Comparing minibinder designs against a HicB family protein

The target is a bacterial protein of the HicB family. Its site spans helices, strands and loops, and mixes acidic side chains with hydrophobic ones.

Target sequence: MNTADRYTYRVVWSDEDQEYVGTVAELPSLSWLAADSAEALVGIRRLAADVVKDMEAAGETPPLPLHDRHYSGKFQVRIPPEIHRRLALEAAEDHISLNRLIAARLA

Starting binder, 94 residues: GAELEAVKEGGRYYLALRYRKHKIFVAAVLLALTGKLIIIWSSRAEKLPKSVKEKIAEKFEEFKKKVLKNPEKLEEYVEEAREELEEVLDDYFN

Here is the predicted structure of the unmutated complex.
């Protein structure tokens, strides 16, 4: 049972490389390019599993899969002041809190 | 030309070689704690002759030896490796 089996994988076409690029969110510096999209997925999954196995053998803790992490729902973001002002004004006009407006927009 | 990017993250170095004219991509992961080097060949890079792939691997191995000995010179060693890798690919394609 490899931790990487539970990681979040993406495969997207790269116009720059003229190939499909497989990526894994938990190890963002890894990639695997292939002409076939299924091959890109298999490649990046295999690479991530190998890296995790080697990290464990070296005594390094691999990243926790994203969906296994605890998310409280409370976080801070930095946004341009003009966007902050716009959201605050919209919330006031709608007679709701800024938090409630933002939560609705993110849904 | 050839581009070589390197990122250090935790106990690992991540390298990405791009030779854009012929769409060659080769990545490498260096596990600094063990000295293990993993080379990832794109589909086009995998089709290169064995002798060319061996030369590319040799340059990554030389980079590994240098950066593990003097990690503070990472940018210098990346540029040296980039030039050498470019020469290997230029010799083959030109």

Every verdict on binding here is computed rather than measured, as is every structure. Each design alters the template, meaning the best binder so far, and its changes carry forward only if it becomes the new template.

1. After changing L to Q at loop position 33, how well does this binder bind? Prediction: Probably less well than before. Leucine rests against target A58, whereas the glutamine design has no reliably placed complex. Losing a small hydrophobic contact may be the cost.

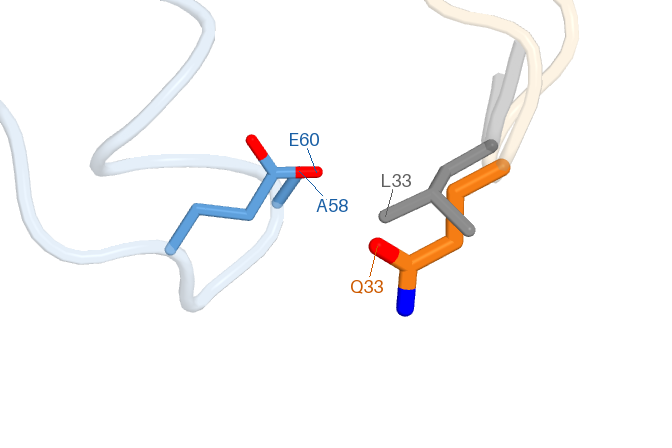
L to Q at position 33 near target A58 and E60, with the old side chain gray, the new one orange and target residues blue. Here and below, any dashes link polar atoms that lie close in one sampled model; the description keeps to bonds found in a majority of the models.

2. You need a binder at least as good as the template. Does S to N at loop position 42 clear that bar? Prediction: No, it falls short. Serine only grazes target E19 and L33, and with asparagine the binder's placement is uncertain. There may be little room for a larger side chain.

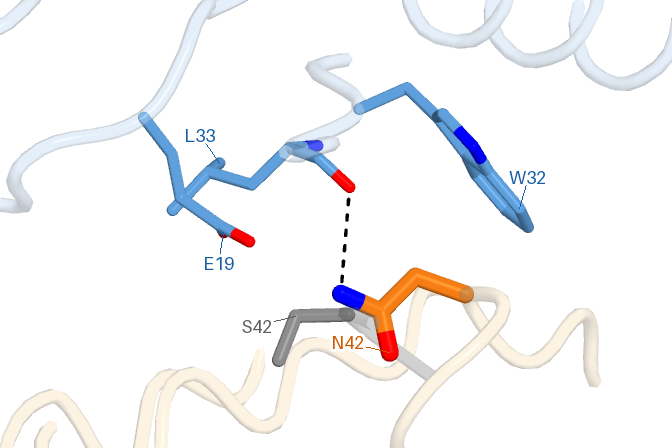
S to N at position 42, with target E19, W32 and L33.

3. How should K to L at position 8, in the first strand, rank against the template? Prediction: Below it. Lysine has no lasting contact with the target, and the leucine design yields no dependable arrangement, so the contacts do not explain this result.

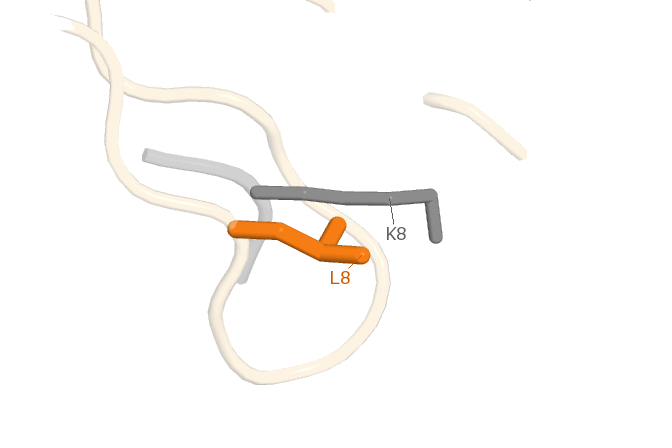
K to L at position 8, with no target residue close enough to draw.

4. Is S to E at position 43, in the first helix, a gain, a loss or neutral for binding? Prediction: A large loss. Serine hydrogen bonds to target E19, while the glutamate design finds no clear fit. A negative charge beside that acidic residue is probably repelled.

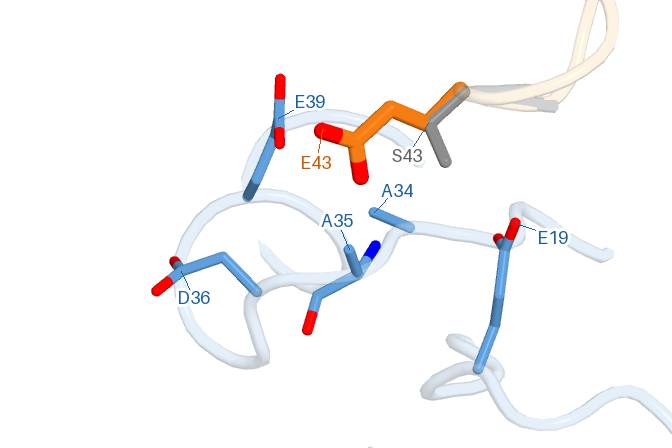
S to E at position 43, laid onto the earlier design's pose, with target E19, A34, A35, D36 and E39.

5. Is R to K at loop position 20, together with L to N at position 31 in the third strand, better, worse or the same? Prediction: Better, making this the new template. Position 20's salt bridge moves from target E16 to D17, and asparagine hydrogen bonds to target D54, which leucine merely lay against. Binder R12 gains a salt bridge to D54, while binder K36 stops packing there. Binder Y14 and R18 also reach target V51 and L33, respectively. An amide plausibly suits an acidic neighbor, but neither change can be credited alone.

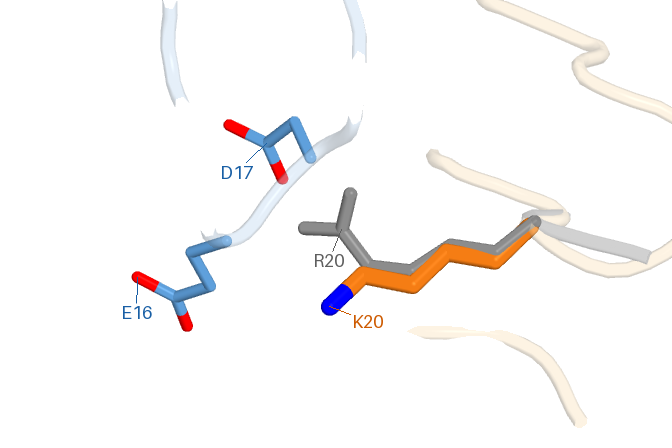
R to K at position 20, with the old binder laid onto the new pose beside target E16 and D17.

6. After N to E at position 31, how well does the binder bind? Prediction: Probably far less well. Asparagine donates a hydrogen bond to target D54, and with glutamate no trustworthy complex emerges. Two facing negative charges are the likely problem.

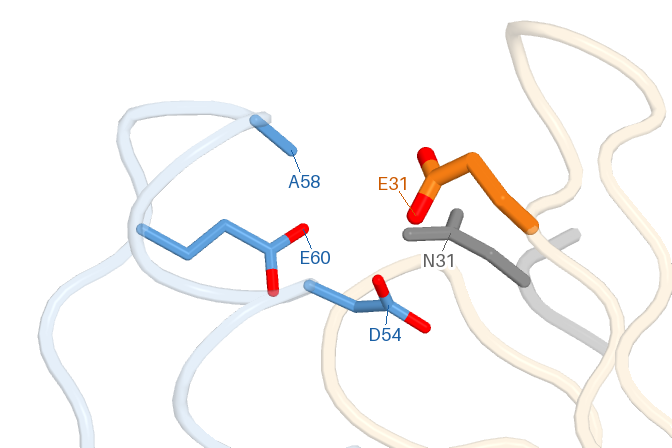
N to E at position 31, with target D54, A58 and E60.

7. Does S to T at position 42 at least match the template? Prediction: No, it falls far short. Serine now just brushes target W32, while threonine presses against it. Since asparagine also fares poorly here, the extra contact may reflect crowding.

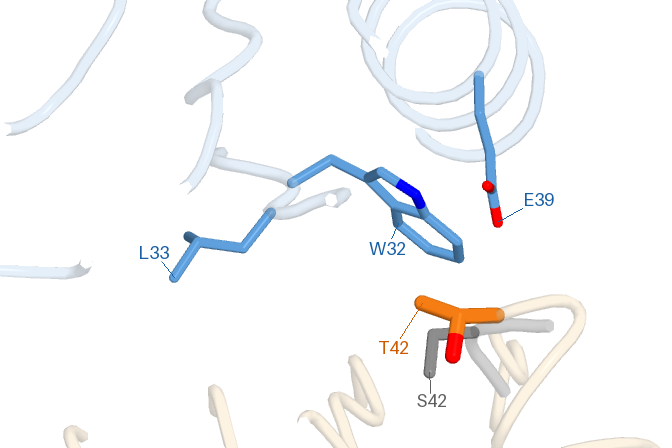
S to T at position 42, with target W32, L33 and E39.

8. Where does a design rank with E to L at position 9, in the first strand, and A to Y at position 27, in the third? Prediction: Far below the template. Glutamate skims target S29, and alanine nestles against target W32 and L47. The altered binder cannot be placed with confidence. Tyrosine may be too bulky, though the two changes cannot be separated.

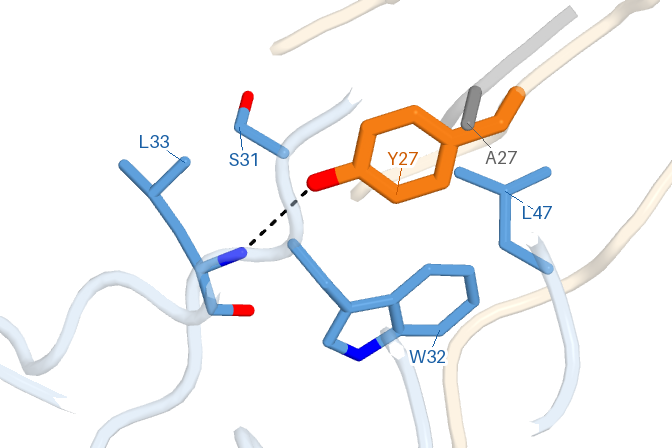
A to Y at position 27, with target S31, W32, L33 and L47.

9. Would you label Y to V at position 14, in the second strand, a gain, a loss or neutral? Prediction: A loss. Tyrosine covers target S29, L30 and V51, but valine touches only L30. It seems too short to span this patch.

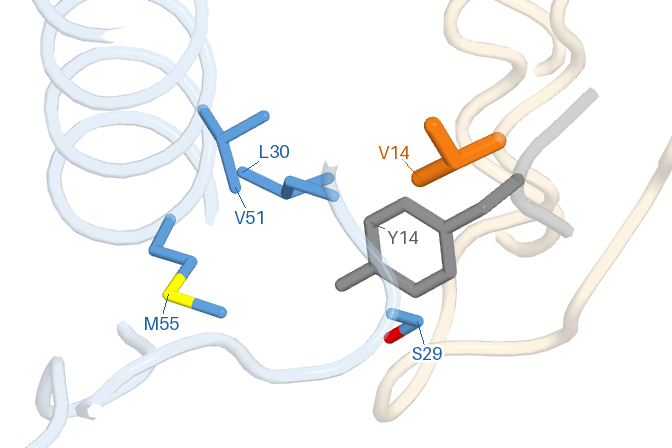
Y to V at position 14, with target S29, L30, V51 and M55.

10. Is K to R at position 23, in the third strand, better, worse or the same? Prediction: About the same, so the template keeps lysine. Both residues hydrogen bond to the backbone of target Q18 and lie against target E19. Arginine adds a salt bridge to E19 without evident benefit.

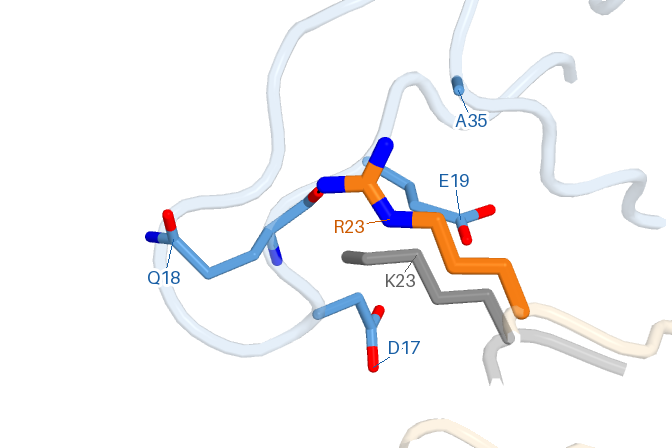
K to R at position 23, with target D17, Q18, E19 and A35.

11. After R to K at position 18, in the second strand, how well does the binder bind? Prediction: Probably better than before, and this becomes the template. Lysine keeps arginine's salt bridge to target D17 and its packing against target L33. These unchanged contacts leave the improvement unexplained.

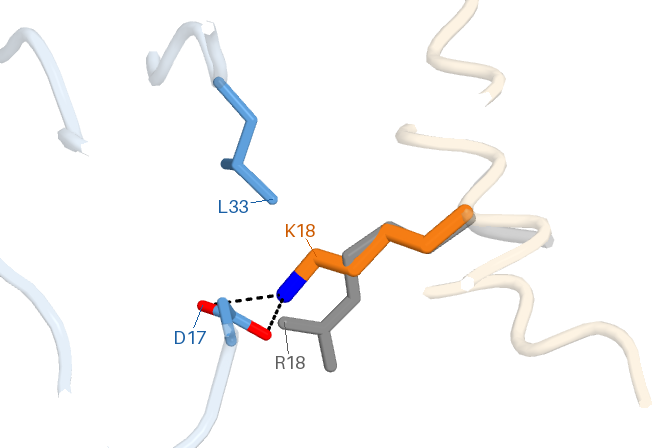
R to K at position 18, with target D17 and L33.

12. Does Y to T at position 14 meet the standard the template sets? Prediction: No, it falls short. Threonine retains contact with target S29 and L30 and adds a hydrogen bond to S29. Binder E9 also settles against target P28 and S29, and binder K18 against target D17. As with valine, a small side chain apparently cannot replace the broad ring.

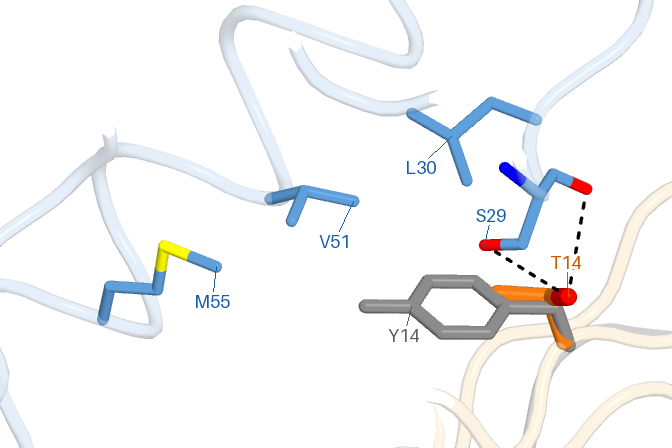
Y to T at position 14, with target S29, L30, V51 and M55.

13. How should F to I at position 25, in the third strand, be ranked? Prediction: Far below the template. Phenylalanine lies against target W32 and L33, while isoleucine leaves the binding arrangement unresolved. Both are hydrophobic, which suggests that the flat aromatic shape matters.

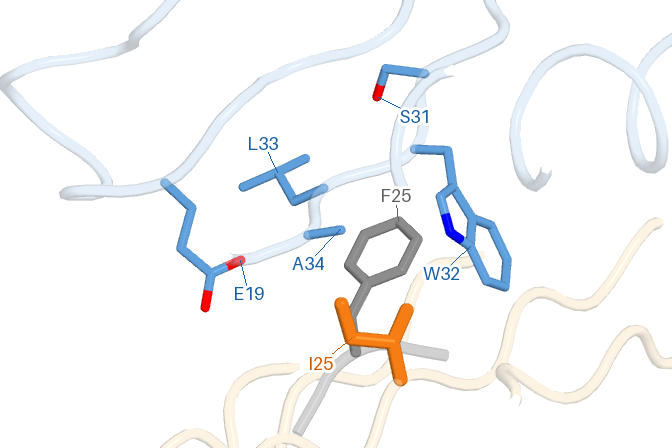
F to I at position 25, with target E19, S31, W32, L33 and A34.

14. Is K to L at position 23, combined with F to W at position 25, a gain, a loss or neutral? Prediction: A large loss. Leucine hardly reaches target E19, where lysine rests. Tryptophan still meets target W32 and L33, but binder A27 loses touch with target L47. The missing charge, the larger ring or both could be responsible.

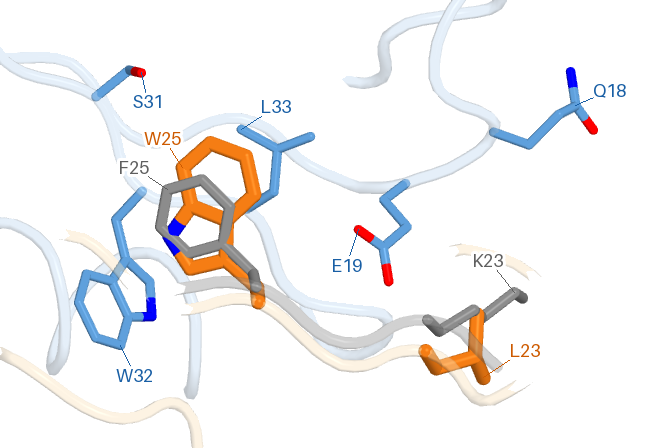
K to L at position 23 and F to W at position 25, with target Q18, E19, S31, W32 and L33.

15. Is F to Y at position 25 better, worse or the same? Prediction: Worse. Tyrosine preserves the contacts with target W32 and L33 and hydrogen bonds to the backbone of target S31. Binder K23 also bonds to the backbone of target Q18, and binder E3 no longer sits near the like charge of target D17. These favorable-looking shifts do not explain the result, though the hydroxyl may be costly to bury.

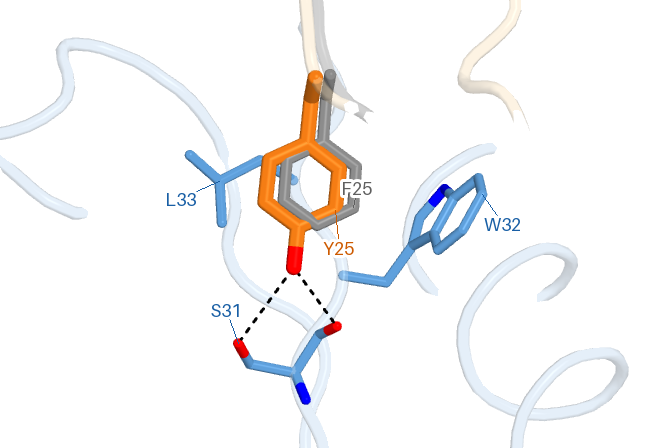
F to Y at position 25, with target S31, W32 and L33.

16. After I to A at position 40, in the fourth strand, how well does the binder bind? Prediction: Probably better than before, so alanine joins the template. Isoleucine touches target W32, L47 and D50, and alanine only W32. Binder I38 now meets D50 and binder K23 bonds to the backbone of target Q18, although binder A27 loses target L47. Removing bulk may let neighboring residues fit more comfortably.

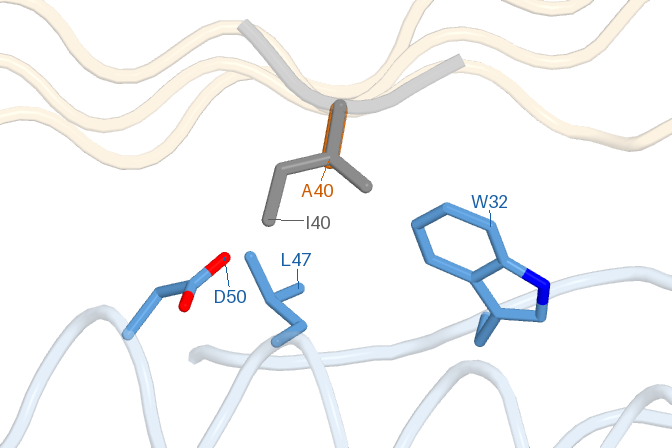
I to A at position 40, with target W32, L47 and D50.

17. Is R to A at position 12, in the second strand, at least as good as the template? Prediction: No, it falls short. Arginine forms salt bridges with target D54 and E60 and leans on target M55, while alanine holds no consistent contact. Binder K18 and F25 gain packing against target D17 and S31, respectively, but binder E3 approaches the like charge of target E16. The lost arginine contacts probably dominate.

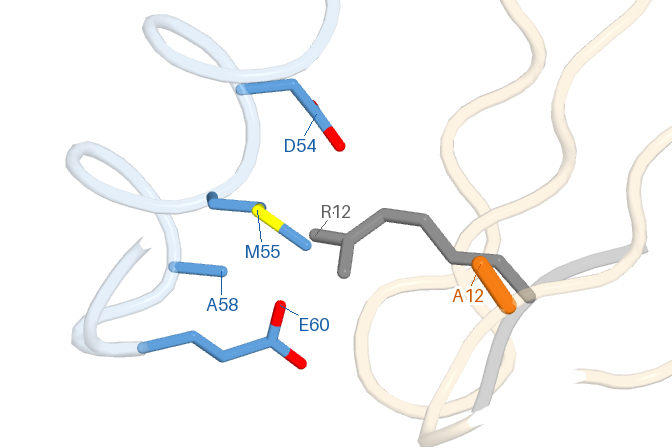
R to A at position 12, with target D54, M55, A58 and E60.

The best overall is design 16, predicted to bind far better than the start. It carries R to K at positions 18 and 20, L to N at position 31 and I to A at position 40, and its interface is modelled with confidence.

Final binder: GAELEAVKEGGRYYLALKYKKHKIFVAAVLNALTGKLIIAWSSRAEKLPKSVKEKIAEKFEEFKKKVLKNPEKLEEYVEEAREELEEVLDDYFN

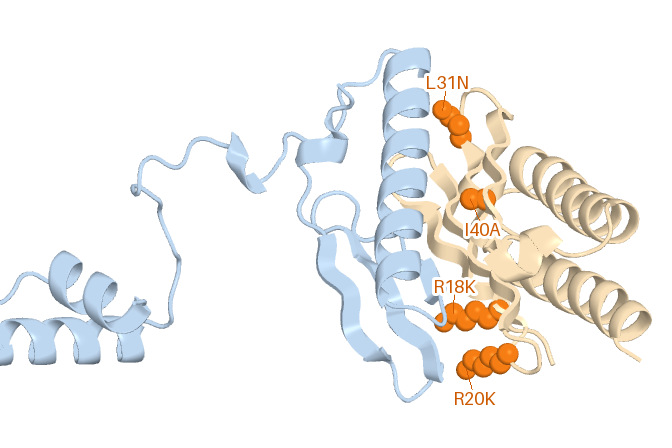
The whole final complex, with the target pale blue, the binder pale orange and side chains that differ from the start as orange spheres.

The predictions favor a binder that meets this target's acids with positive charges and hydrogen bond donors. Binder R12 pairs with target D54 and E60, and binder K18 and K20 with target D17. Binder N31 bonds to target D54, and binder S43, in the final model, to target E39. Position 23 accepts lysine or arginine.

For packing, they favor binder F25 against target W32 and L33, binder Y14 against target S29 and L30, and small residues near target W32: alanine at 40, serine at 42 and, less certainly, alanine at 27. Binder V29 and I38 cover target V51, though neither is varied here. The predictions argue against glutamate at 31 or 43, extra bulk at 42, small side chains at 12 or 14, and the tested replacements for binder K8, F25 and L33.